Researcher: How does a small protein grip a site made largely of loops, where greasy side chains lie among backbone polar groups and charged arginines? The target is an archaeal JAB domain-containing protein, and the design is a helical minibinder.

Target sequence: MRRREVVVNRSVIRSILDYAKACHPKEGILLLKGSLSKNRITVNEVEIPPLAVHGFGFSNFPLHMLPLDFSVVGTAHSHPSGVLRPSITDLNKFYGRIMIIAAYPYRSEENVAVFDREGRLIEYEVVSDV

Starting binder: MTKKEKLDKILAGIGMEKVTKFLAYNPGTPEGREFVKKFFLNALPKFKEGVELVEYLYNDDEDDEDDDLDDGDYEWIRNQYKIRIAFAKSLKQ

In silico complex, binder last:
Amino acid sequence: MRRREVVVNRSVIRSILDYAKACHPKEGILLLKGSLSKNRITVNEVEIPPLAVHGFGFSNFPLHMLPLDFSVVGTAHSHPSGVLRPSITDLNKFYGRIMIIAAYPYRSEENVAVFDREGRLIEYEVVSDV
Amino acid sequence: MTKKEKLDKILAGIGMEKVTKFLAYNPGTPEGREFVKKFFLNALPKFKEGVELVEYLYNDDEDDEDDDLDDGDYEWIRNQYKIRIAFAKSLKQ
Repeated sequence: MRRREVVVNRSVIRSILDYAKACHPKEGILLLKGSLSKNRITVNEVEIPPLAVHGFGFSNFPLHMLPLDFSVVGTAHSHPSGVLRPSITDLNKFYGRIMIIAAYPYRSEENVAVFDREGRLIEYEVVSDV
Repeated sequence: MTKKEKLDKILAGIGMEKVTKFLAYNPGTPEGREFVKKFFLNALPKFKEGVELVEYLYNDDEDDEDDDLDDGDYEWIRNQYKIRIAFAKSLKQ
């Protein structure tokens, strides 16, 4: 099984936390934009999904209705409950290569975790946006 | 066209445009649902092309040190096209 390094720009982490705070107590969802390589997944941008503007949250967001954009490497969503683990329902909605969860109180990287399709915790590195 | 260039074309999404128009239509309304229906029906041939190209590239026996995708990546890309094909076909009924 191939291991890929997950590298996330600092601005992405900040954006995820800020967005989660703005959506609270509702769940927020973001698309993670970046690139794939043989040994690396890079996340350098977030995007508010089109349908989120119309009140769709993660739990009812119809991911199959998105235009195809394979620069989307994964999703981020928030847990107002504070649980920093994916539910089975979250994993059934897995999209892309990684899932980032931000958990209340959304203060710092301690409230952020990255998971694979099986729900396993993935190590990741935060880098400057240079 | 090299294998990498073909992969980049797939990863860029074949013929996916009009995101701004997609945003303009609320799918909770009849108008929004009709826009989404037309969008997917028009894209159906391109989704089928995407599946065929992904299958061709996955089954290529040539060693390619430039291939950045593993089996799981190919499966995921193929499934994104297949899910949308199934959805588009359901809209014809």

Modeller: It has to cover the greasy parts without stranding the polar ones. Every structure and binding outcome here comes from a model, and none is a measurement. Each step edits the working design, the best binder so far.

Researcher: Binder loop residue G28 has no steady target contact. Should G28L be considered a gain-of-binding variant?

Modeller: Yes, it gains predicted binding and is kept. L28 rests against target L51 and F56, probably covering nonpolar surface that glycine cannot reach.

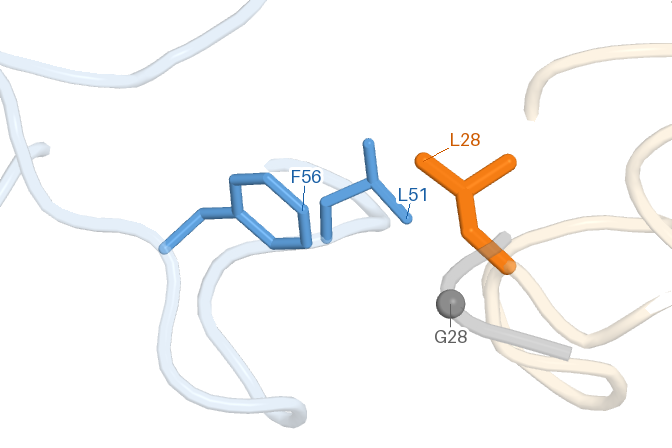
G28L beside target L51 and F56, with the old side chain gray, the new one orange and target residues blue. Throughout, dashed lines are the polar contacts of just the one model drawn; the text follows the consensus of the predictions, so the two can differ.

Researcher: T20 in helix 2 touches target P50, and Q80 in helix 4 touches target L68 and Y95. Would T20M+Q80L be a step backward?

Modeller: Yes, predicted binding worsens sharply. No reliable bound arrangement emerges, so contacts cannot say why.

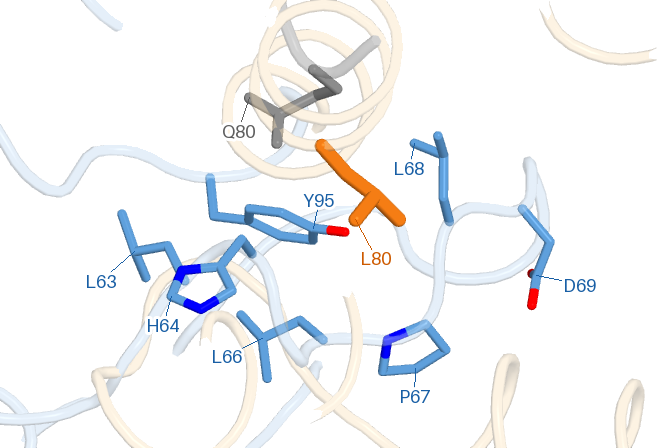
Q80L overlaid on the earlier pose, near target L68 and Y95.

Researcher: The backbone of loop residue E65 hydrogen-bonds to target K38, while G72 in helix 4 has no steady partner. Is E65F+G72P predicted to strengthen or weaken binding?

Modeller: To weaken it greatly, leaving the binder's placement uncertain. Proline may distort the helix, but the edits are not separated.

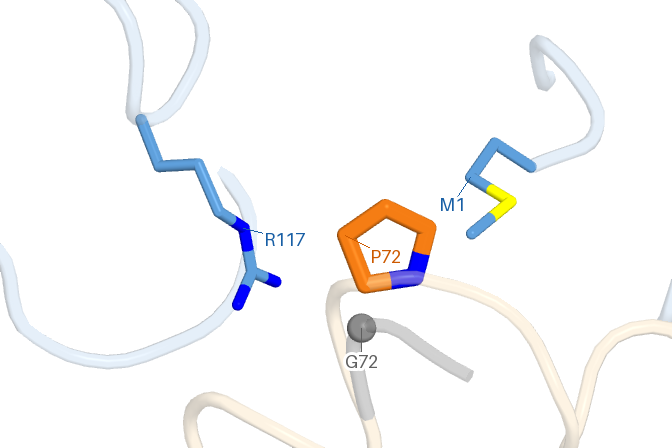
G72P overlaid on the earlier pose, near target M1 and R117.

Researcher: Back to T20, against target P50. Does T20M alone gain binding?

Modeller: No, it is predicted to be neutral and is set aside. Methionine adds target M65, while binder R84 loses a hydrogen bond to target Y95. Suspicion for the earlier loss shifts toward Q80L.

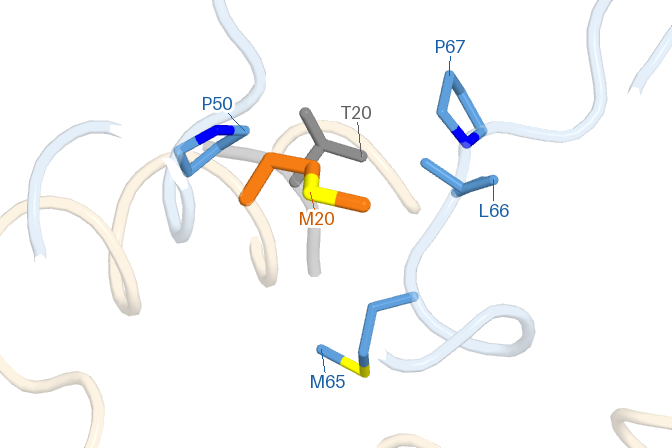
T20M with target P50, M65, L66 and P67.

Researcher: D73 in helix 4 forms salt bridges with target R4 and R97. Would D73Y set the binder back?

Modeller: Yes, modelled binding worsens, with no dependable pose. The arginines probably need a negative partner, which tyrosine cannot be.

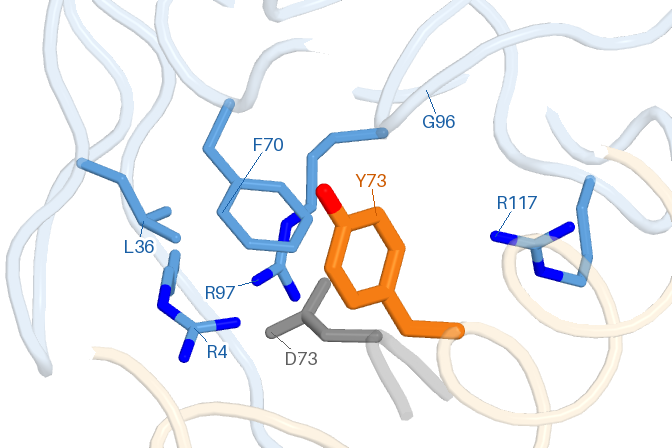
D73Y among target residues including R4, F70 and R97.

Researcher: In helix 4, Q80 meets target L68 and Y95, and F87 meets target H64 and M65. Does Q80L+F87H strengthen or weaken binding?

Modeller: It is predicted to weaken it greatly, and the binder finds no convincing position. Both variants containing Q80L fare badly, which suggests glutamine matters, though that edit never appears alone.

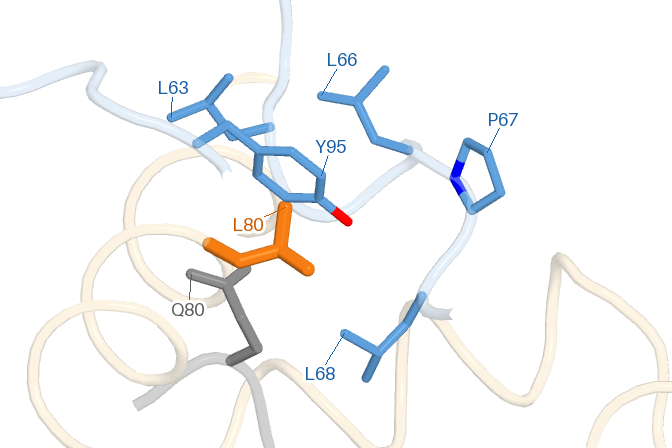
Q80L overlaid on the earlier pose, with target L63, L68 and Y95.

Researcher: D8 in helix 1 touches target F70, and T20 touches target P50. Does D8E+T20M count as a gain?

Modeller: No, predicted binding is neutral, so neither is kept. E8 still touches target F70, and M20 spreads onto target M65, L66 and P67. The bond from binder R84 to target Y95 disappears again, perhaps offsetting that packing.

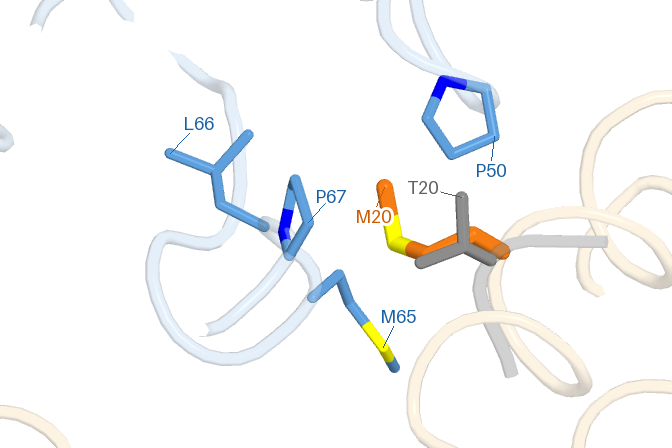
T20M beside target P50, M65, L66 and P67.

Researcher: R84 in helix 4 hydrogen-bonds to target Y95 and the backbone of target L63, H64 and L66, and lies against target H64 and L68. Would R84L be a step backward?

Modeller: Yes, a large one in the prediction, with no trustworthy pose. Arginine can donate hydrogen bonds to exposed backbone carbonyls and leucine cannot, so an anchor is probably lost.

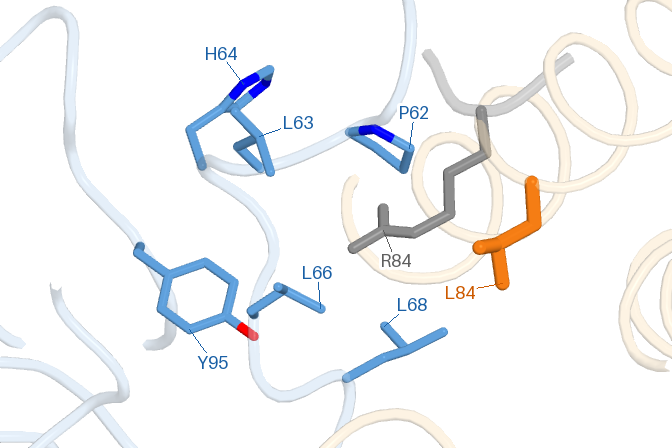
R84L facing target L63, H64, L66, L68 and Y95.

Researcher: L44 in helix 3 makes no steady target contact, and Y81 in helix 4 touches target L68. Is L44I+Y81L expected to strengthen or weaken binding?

Modeller: To strengthen it greatly, and both edits join the working design. I44 still lacks a steady contact, L81 still touches target L68, and binder T20 and D70 pick up target P67 and M1, respectively. These modest changes hardly explain the gain; the helices may fit together better.

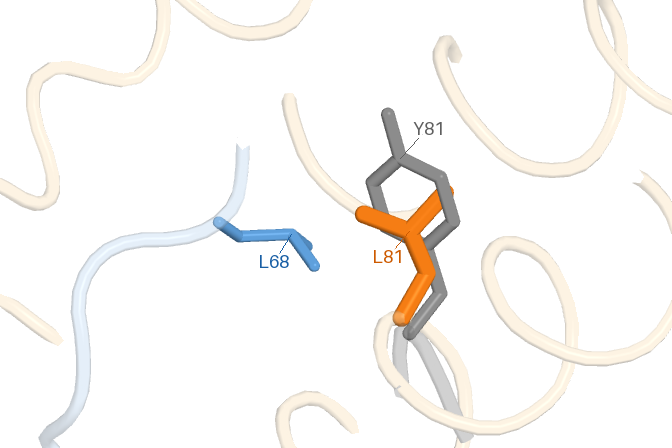
Y81L next to target L68.

Researcher: V36 and F40 in helix 3 both lean on target M65. Is V36R+F40Y a gain-of-binding variant?

Modeller: No, it loses a great deal of predicted binding. R36 still reaches target M65, but Y40 trades that contact for a hydrogen bond to the backbone of target H64. The methionine likely prefers nonpolar neighbours.

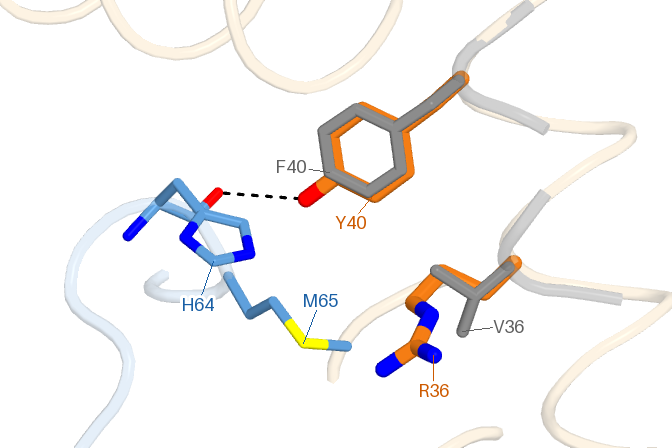
V36R+F40Y with target H64 and M65.

Researcher: Binder D8 now only grazes target F70. Would D8L be a setback?

Modeller: Yes, computed binding worsens. L8 settles against target D69 and F70, but binder W76 loses target L68 and binder R84 loses its bond to target Y95. Those losses may outweigh the local gain.

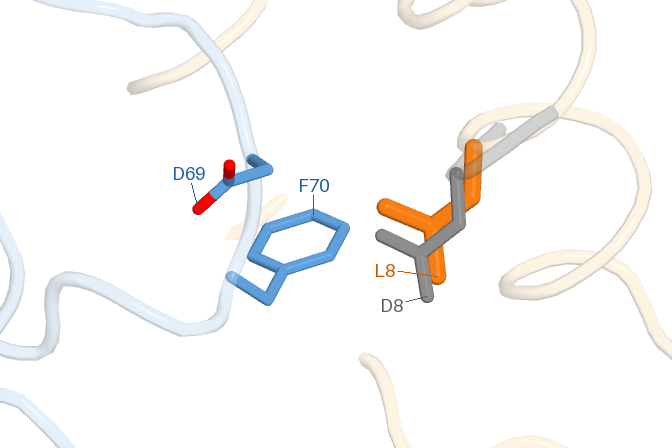
D8L beside target D69 and F70.

Researcher: In helix 1, D8 brushes target F70 and L11 touches target L68. Does D8N+L11M strengthen or weaken binding?

Modeller: Neither; predicted binding stays about the same, and the working design stands. N8 hydrogen-bonds to the backbone of target F70, and M11 spans target L68, D69 and F70. The added contacts bring no evident benefit.

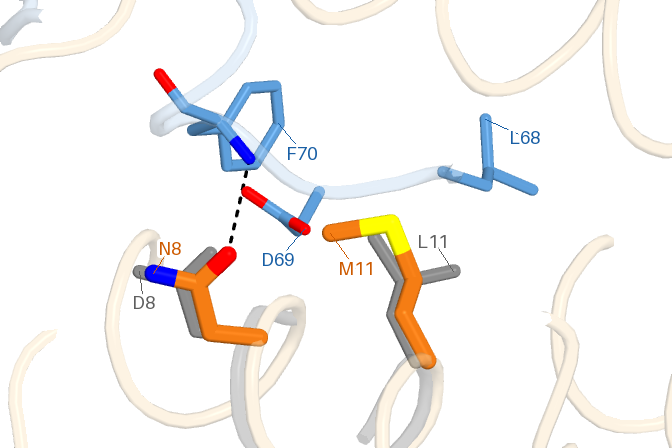
D8N+L11M with target L68, D69 and F70.

Researcher: In helix 4, W76 covers target L68, Y95 and G96, while I77 meets target L68 and F70. Should W76M+I77M be considered a gain?

Modeller: Yes, it gains predicted binding, and both carry forward. Both methionines touch target F70, and M76 also reaches target G96 and R97. Flexible, unbranched chains may follow these loops more closely.

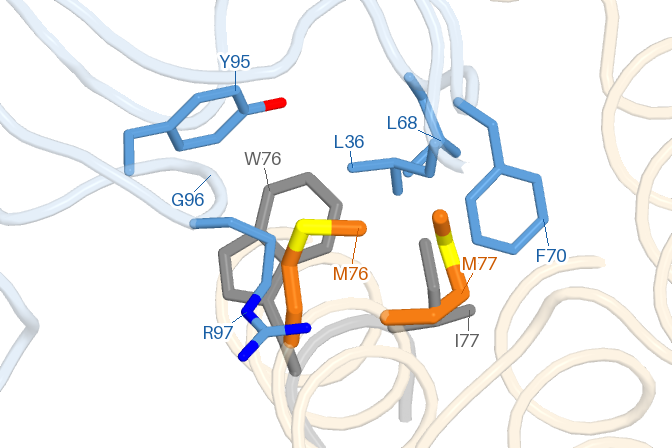
W76M+I77M among target L68, F70, Y95, G96 and R97.

Researcher: In the binder's loops, P27 touches target H54, and D70 forms salt bridges with target R4 and R97. Would P27S+D70E be a step backward?

Modeller: Yes, modelled binding worsens sharply. E70 keeps the salt bridges, but S27 leaves target H54 and only skims target L51 and M65. Losing proline's rigidity may unsettle that loop, although D70E could contribute.

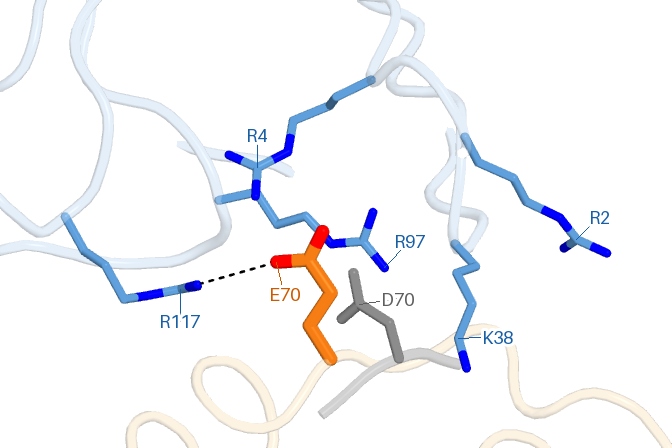
D70E near target residues including R4 and R97.

Researcher: P27 sits against target H54, and F87 against target H64 and M65. Is P27T+F87I predicted to strengthen or weaken binding?

Modeller: To weaken it greatly. T27 has no steady contact, and I87 keeps only target H64. Proline again looks useful, but either edit could be responsible.

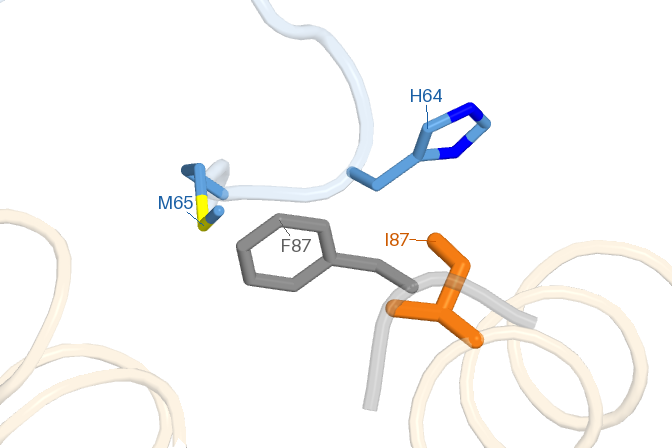
F87I beside target H64 and M65.

Researcher: M76 touches target F70, G96 and R97, and F87 touches target H64 and M65. Does M76W+F87Y gain binding?

Modeller: No, the prediction is neutral, and the pair is set aside. W76 picks up target L68 and Y95 but drops target R97, while Y87 keeps phenylalanine's partners. Both edits may be harmless, or they may cancel.

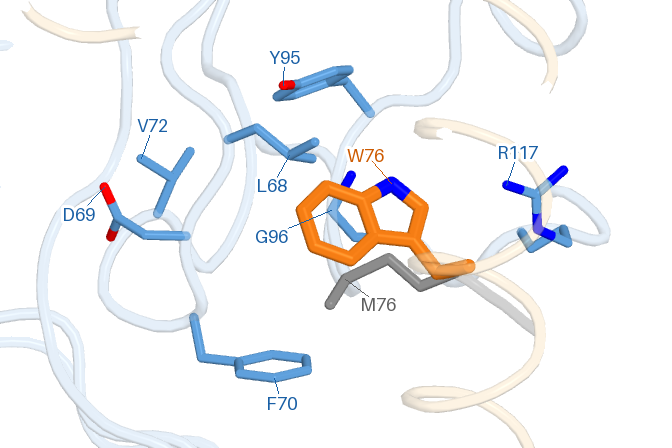
M76W among target L68, F70, Y95 and G96.

Researcher: With D8 just reaching target F70 and F87 on target H64 and M65, would D8E+F87Y be a step backward?

Modeller: No, a predicted step forward, and both are kept. E8 rests on target F70, Y87 on target H64, and binder K4 gains a hydrogen bond to the backbone of target L36. Glutamate's reach or tyrosine's more polar ring may help, but each also appears in a neutral pair, so neither gets sole credit.

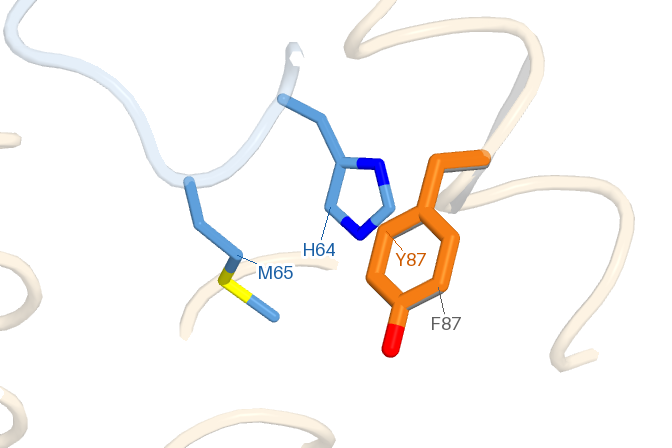
F87Y beside target H64 and M65.

Researcher: M76 still meets target F70, G96 and R97. Does M76W alone strengthen or weaken binding?

Modeller: It is predicted to weaken it. W76 lies on target L68, Y95 and G96, and target F70 loses contact with binder positions 8, 11 and 76. The bulky ring probably fits less well, a cost that F87Y may mask in the earlier pair.

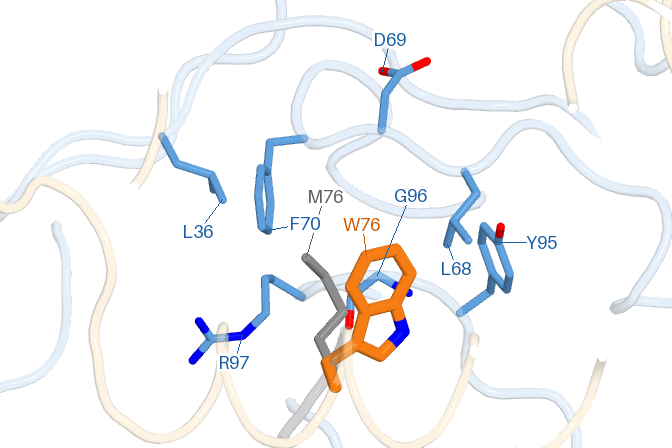
M76W with target L68, F70, Y95, G96 and R97.

Researcher: E17 in helix 2 has no steady partner, and M77 touches target F70. Is E17T+M77I a gain-of-binding variant?

Modeller: No, it loses predicted binding. T17 reaches target D69 and I77 keeps target F70, while binder T20 loses target P67. The contacts give no clear explanation.

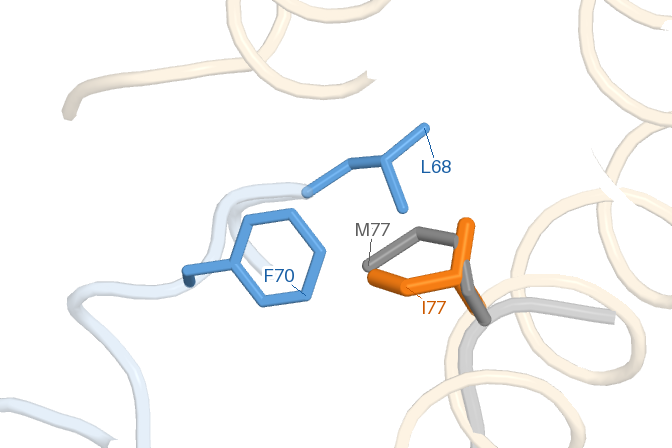
M77I beside target L68 and F70.

Researcher: Which design is best overall?

Modeller: The one carrying D8E+G28L+L44I+W76M+I77M+Y81L+F87Y. It is predicted to bind far better than the start, with a confidently modelled interface.

Final binder: MTKKEKLEKILAGIGMEKVTKFLAYNPLTPEGREFVKKFFLNAIPKFKEGVELVEYLYNDDEDDEDDDLDDGDYEMMRNQLKIRIAYAKSLKQ

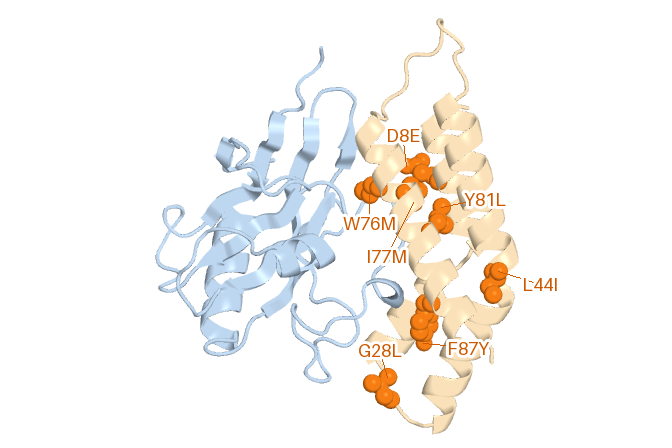
The final complex, with the target pale blue, the binder pale orange and side chains that differ from the start as orange spheres.

Researcher: What does this target want from a binder?

Modeller: The predictions favor nonpolar packing held in place by polar anchors. On the binder, that means leucine at 28 for target L51, nonpolar residues at 36 and 40 for target M65, and methionines at 76 and 77 around target F70. They also favor I44 with L81, and E8 with an aromatic Y87, though only as pairs.

The clearest anchors are binder R84, bonding to the target backbone and target Y95, and binder D73, which joins binder D70 opposite target R4 and R97. Binder P27 and Q80 look worth keeping, on evidence from paired edits.

The predictions argue against replacing the anchors with uncharged side chains, putting tryptophan at 76 or leucine at 8, and, less certainly, bringing charge beside target M65 or proline into helix 4. Added contacts alone do not reliably improve predicted binding.